# Designing a minibinder against a TusA family sulfurtransferase

The binder covers a loop and neighbouring helices on its target, a TusA family sulfurtransferase from Pseudomonadota. This surface combines hydrophobic side chains with lysines and aspartates.

Target sequence: MHILDLSGMMCPIPVLKTKKFLAPLISGEKVTIITTDPDSLQDLKDFCHKTGNYLESQTRSSDKIITIIVRR

Starting binder, 82 residues: SRVRRMRRQIREAVAQSPELARRYGRMVDQADDDTIVQIFEILRRALAARGIPFPPGELDIPAAARILANPAAFRRATIDYL

Here is the predicted structure of the unmutated complex.
């Protein structure tokens, strides 16, 4: 289980950190990414589309956005 | 160092207006070295694509500030870098 907590970080940091975190992972591994910047929802969606990583889910909980990505 | 020079140039671009300083100042000061290199390259590549290429390791500071001042442009430049 991989958790990347990016609370308090604003564009473009969440997507840059996510890219770096995913790079050494094996295909099929999941990462739970926690962000608080509202823009990160669309940014992480676009990241997945651009890079081919699978966007499993995005959920808002309180002031947090929880994104689950599966390494391609 | 090369990263210190990159951070200084991004900080100079951020300093072009109070709004940029408020929005990005803390990030530029606190971002780790790898993130600074990535942001620098995002801006440099975006400017080169607009016909404003500078030697490696250098930014057109006023032009970089204009990208930063346009969140949609900065977001697009970031995605294109990925």
């Amino acid at each position: 289980m991989h958790i990347l907590d990016l609370s308090g970080m604003m564009c473009p940091i969440p997507v840059l950190k996510t890219k770096k975190f995913l790079a050494p992972l094996i295909s099929g591994e999941k990462v739970t990414i926690i962000t608080t910047d509202p823009d990160s929802l669309q940014d992480l969606k676009d990241f997945c589309h651009k890079t081919g990583n699978y966007l499993e889910s995005q959920t808002r909980s309180s002031d947090k956005i929880i994104t689950i990505i599966v390494r391609r | 160092s090369r990263v210190r020079r990159m951070r200084r140039q991004i900080r100079e671009a951020v300093a072009q207006s109070p709004e940029l300083a408020r929005r990005y100042g803390r990030m530029v000061d606190q971002a780790d070295d790898d993130t600074i290199v990535q942001i620098f390259e995002i801006l440099r590549r975006a400017l080169a694509a607009r016909g404003i290429p500078f030697p490696p390791g250098e930014l057109d500071i006023p032009a970089a500030a204009r990208i930063l001042a346009n969140p949609a442009a900065f977001r697009r430049a970031t995605i294109d870098y990925l």

All structures and binding effects described here are computed predictions, not measurements. Residues belong to the binder unless identified as the target's.

## The target's loop and lysine-rich helix

What does D32M do in the loop before binder helix 3?

It is predicted to be neutral and is not kept. D32 forms a salt bridge with target K17, which methionine only grazes, so this bridge appears dispensable.

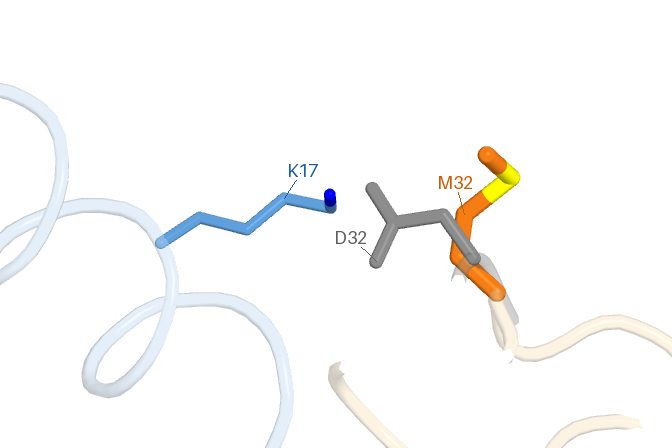
D32M beside target K17, with the old side chain gray, the new one orange and target residues blue. Only one of the repeated predictions is pictured each time, with dashes for its possible hydrogen bonds; the description keeps to bonds found in a majority of the models.

How does M27G, in helix 2, fare?

It ranks lower, so M27 stays. Methionine rests against target I13, whereas glycine hardly reaches it. Lost hydrophobic contact is a likely cause, and glycine may also loosen the helix.

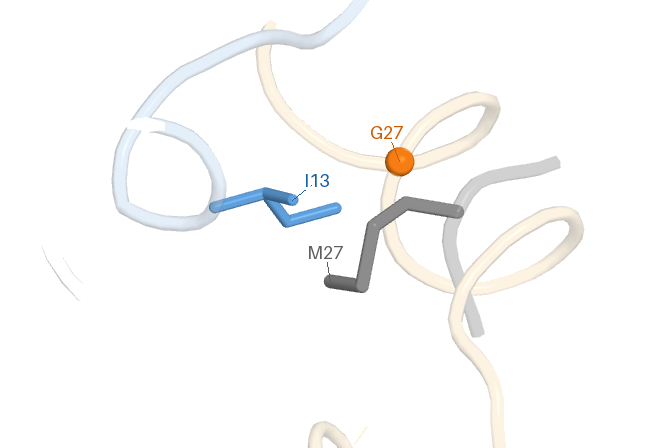
M27G beside target I13.

What follows from T35E, in helix 3?

It is predicted to strengthen binding and becomes the best design so far. Threonine only skims the surface, while glutamate lies against target L16 and K17 and forms salt bridges with K17 and K20. Its negative charge probably suits these lysines.

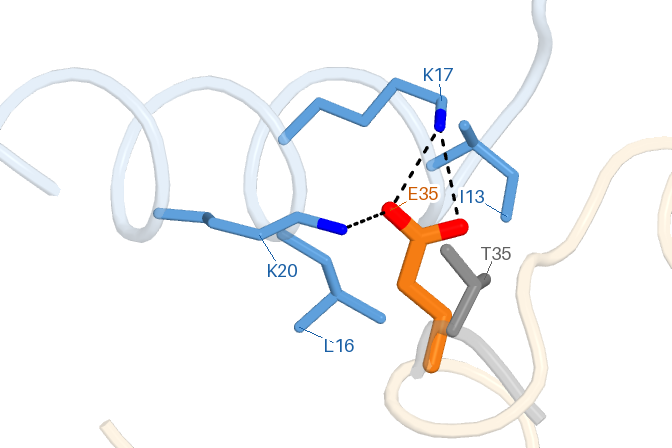
T35E with target I13, L16, K17 and K20.

What happens with Q38E in helix 3 and A72Q in helix 5?

The design ranks higher, and both mutations are carried forward. E38 keeps glutamine's contact with target L16 and adds a salt bridge to target K19. Position 72 has no lasting target contact either way. The bridge is a plausible contributor, but neither mutation is tested alone.

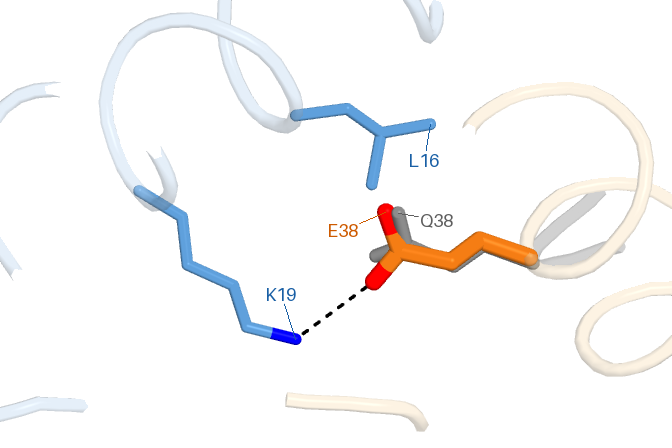
Q38E with target L16 and K19.

## The binder's C-terminal region and helix 2

How does L82Y affect the binder's tail?

It is predicted to weaken binding and is dropped. Leucine touches target V15 and F47; tyrosine keeps V15 but trades F47 for target L16 and K19. The larger ring may fit poorly between the target's helices.

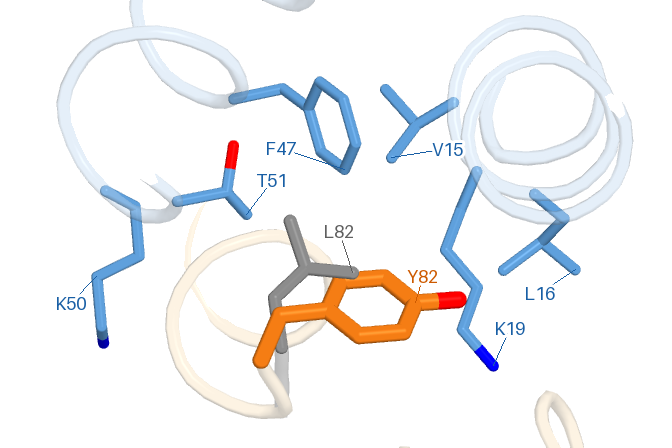
L82Y with target V15, L16, K19 and F47.

What is the effect of R75Q, in helix 5?

It is predicted to be deleterious, so R75 stays. Arginine lies against target C11, forms salt bridges with target D39 and D43, and hydrogen bonds to the D39 backbone. Glutamine offers only a hydrogen bond to target D46, suggesting that this acidic patch prefers a positive partner.

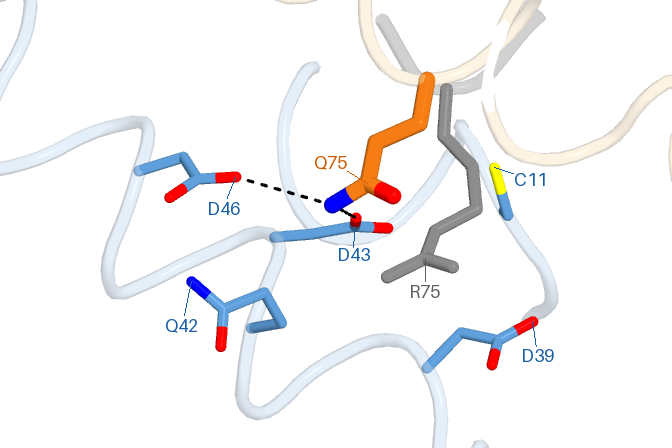
R75Q with target C11, D39, D43 and D46.

How do Y24F and M27W fare together in helix 2?

The design ranks far lower and is discarded. Position 24 loses target M10, and position 27 keeps target I13 but loses P12. The salt bridge from D32 to target K17 also disappears. Tryptophan's bulk may displace the binder, though either mutation could be responsible.

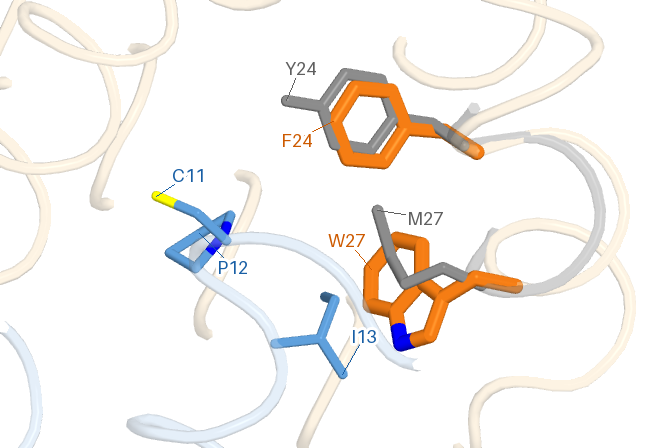
Y24F and M27W with target C11, P12 and I13, the old binder overlaid on the new pose.

What about I79A in helix 5 with L82I in the tail?

The pair is predicted to be neutral and is not kept. Alanine gives up packing against target D46 and K50 but makes a backbone hydrogen bond to K50. I82 retains target V15 and F47 and adds K19, so gains may offset losses.

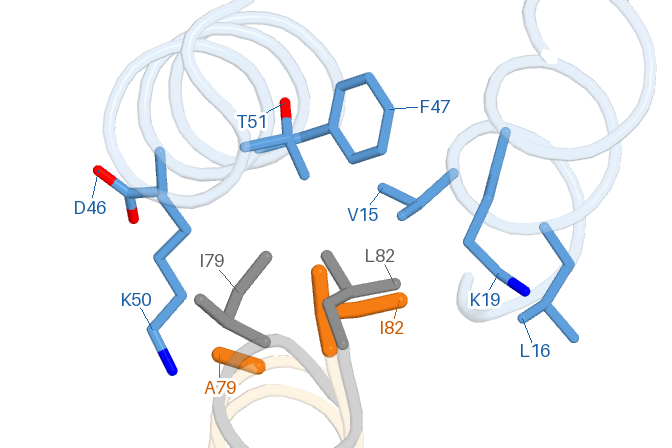
I79A and L82I with target V15, K19, D46, F47 and K50.

## Around the target's proline and charged patches

What comes of E38R in helix 3 with T78V in helix 5?

The design ranks about the same, and neither mutation is adopted. Arginine still touches target L16 but replaces the salt bridge to target K19 with a like-charge pairing. Valine, like threonine, sits against target P12. Either the bridge matters little or valine compensates.

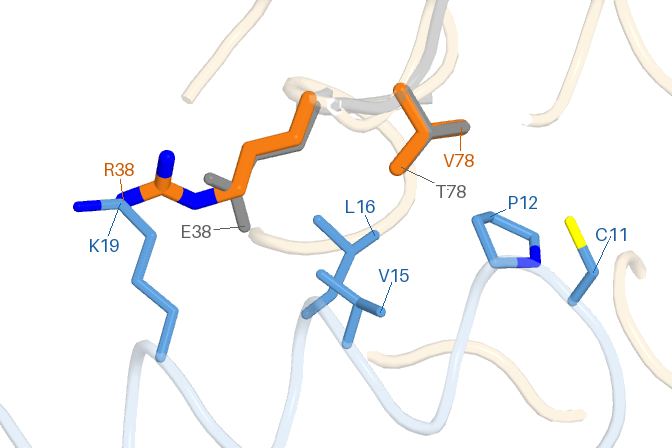
E38R and T78V with target P12, V15, L16 and K19.

How does helix 2 respond to M27E?

The mutation is predicted to weaken binding greatly and is rejected. Glutamate keeps target I13 but exchanges P12 for M9, while D32 and E35 lose their bridges to target K17 and K20, respectively. A charge at this hydrophobic spot probably shifts the interface.

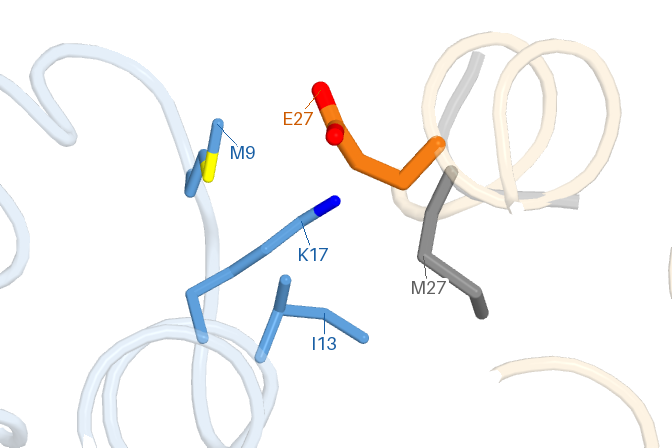
M27E with target M9, I13 and K17, the old binder overlaid on the new pose.

What does R75Y do in helix 5?

It ranks far lower, and arginine remains. Tyrosine lies against target D43 and D46 and hydrogen bonds to D46, but cannot replace the salt bridges. As with glutamine, the missing charge is a likely cause.

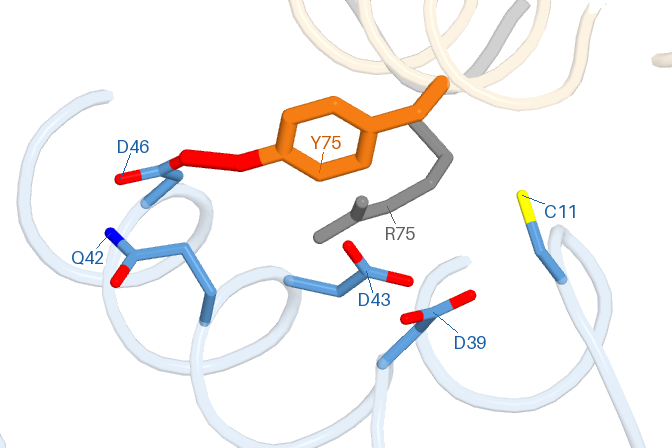
R75Y with target C11, D39, D43 and D46.

What happens when E35T restores the starting residue in helix 3?

The reversal is predicted to be deleterious, so E35 stays. Threonine loses the bridges to target K17 and K20, supporting the value of an acid here.

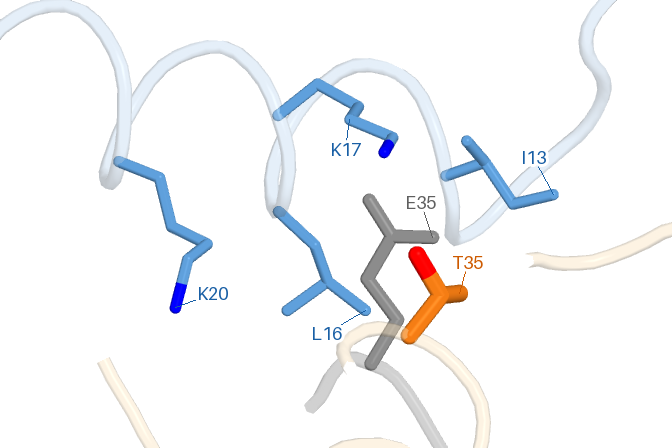
E35T with target I13, L16, K17 and K20.

## Binder helices 3 and 5 and the loops

How do T78V and D80R fare together in helix 5?

They are predicted to be beneficial, giving a new best design so far. Valine, with a methyl in place of threonine's hydroxyl, keeps target P12 and adds V15. I79 also gains target V15 as L82 loses it. Position 80 only brushes target K50 before and after. Better hydrophobic packing is plausible, but neither mutation is isolated.

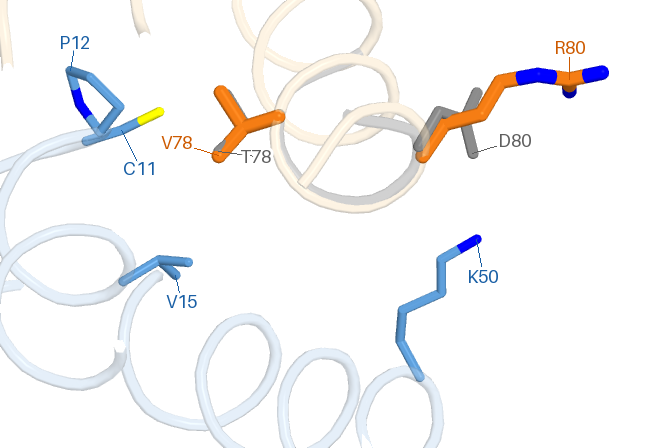
T78V and D80R with target P12, V15 and K50.

What results from E35A in helix 3 with I79Y in helix 5?

The design ranks lower and is set aside. Alanine loses the bridges to target K17 and K20. Tyrosine keeps target D46 and K50 but loses V15 and F47. Either loss could explain the decline.

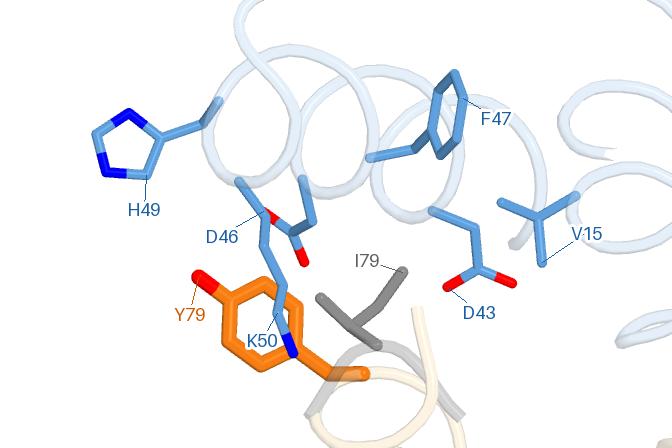
I79Y with target V15, D46, F47 and K50.

And E35D with V78F, in the same helices?

This pair is predicted to weaken binding greatly and is dropped. The shorter aspartate bridges to target K17 but not K20. Phenylalanine keeps target P12 and V15 and adds L16, while I79 loses target V15. The ring may crowd the interface, though the contacts do not establish this.

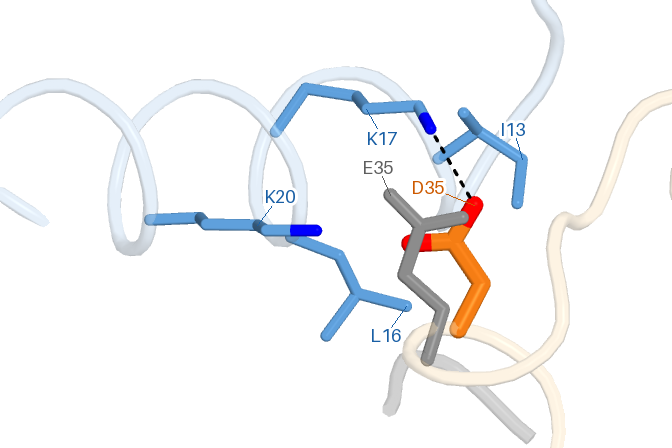
E35D with target I13, L16, K17 and K20.

How does E35D fare alongside E38R, both in helix 3?

The ranking is about unchanged, and neither is kept. D35 holds target K17, but these positions lose their bridges to target K20 and K19. Those bridges seem dispensable, which points toward V78F as the previous design's main problem.

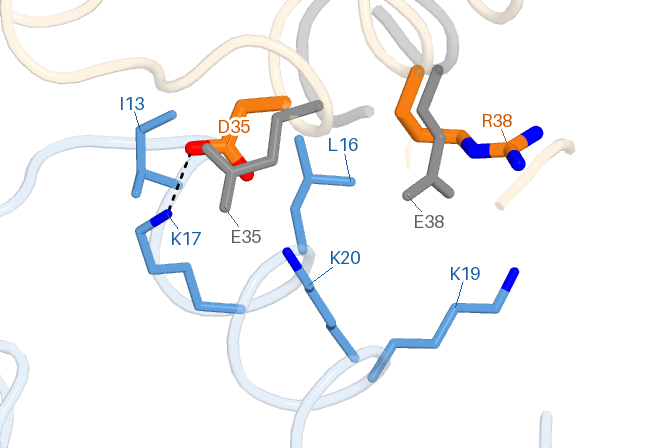
E35D and E38R with target I13, L16, K17, K19 and K20.

What do I79R and L82D do at the binder's C-terminal end?

They are predicted to be strongly deleterious and are rejected. Arginine gains a salt bridge to target D46 but loses V15 and F47. Aspartate gives up leucine's contacts with target F47 and K50 and finds no stable partner. Uncovering the hydrophobic patch probably outweighs the new bridge.

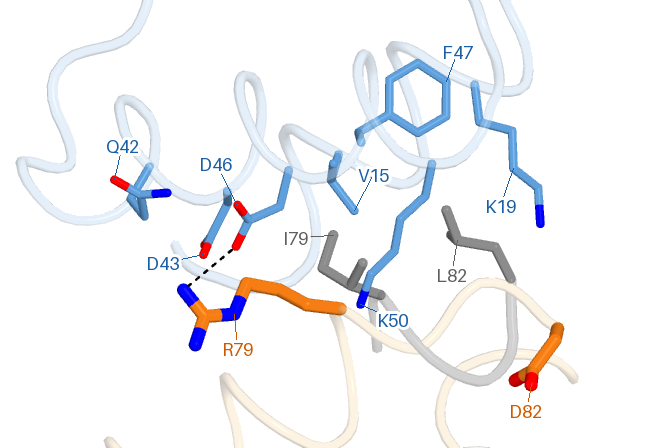
I79R and L82D with target V15, D43, D46, F47 and K50.

What about E35D in helix 3 with D60N in a loop?

The pair is predicted to be neutral and is not adopted. Neither residue at position 60 makes lasting target contact. D35 again bridges to target K17 without K20, suggesting that the shorter acid can suffice.

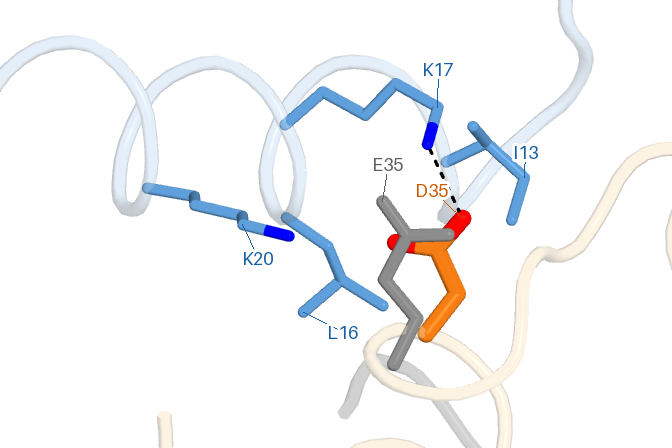
E35D beside target I13, L16, K17 and K20.

## The whole interface

The best design overall carries T35E, Q38E, A72Q, T78V and D80R. It ranks far higher than the start, and its interface is predicted with confidence.

Final sequence: SRVRRMRRQIREAVAQSPELARRYGRMVDQADDDEIVEIFEILRRALAARGIPFPPGELDIPAAARILANPQAFRRAVIRYL

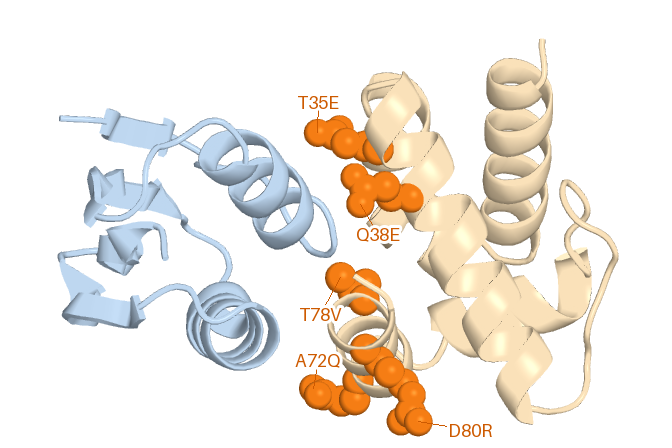
The final complex, with the target pale blue, the binder pale orange and side chains that differ from the start as orange spheres.

The predictions favor a hydrophobic centre flanked by complementary charges. The clearest charge preferences are arginine at 75, facing target D39 and D43, and an acid at 35, facing target K17. D32, D34 and E38 also pair with target lysines, though positions 32 and 38 appear more tolerant.

In the centre, the predictions favor methionine at 27 against target P12 and I13, with I39 and F74 also covering target P12. Moderately sized aliphatic side chains at 78, 79 and 82 suit target P12, V15 and F47.

They argue against glycine or glutamate at 27, removing the charge at 35 or 75, and tyrosine at 82. Paired mutations also caution, less directly, against aromatic rings at 27, 78 or 79 and against charging both 79 and 82.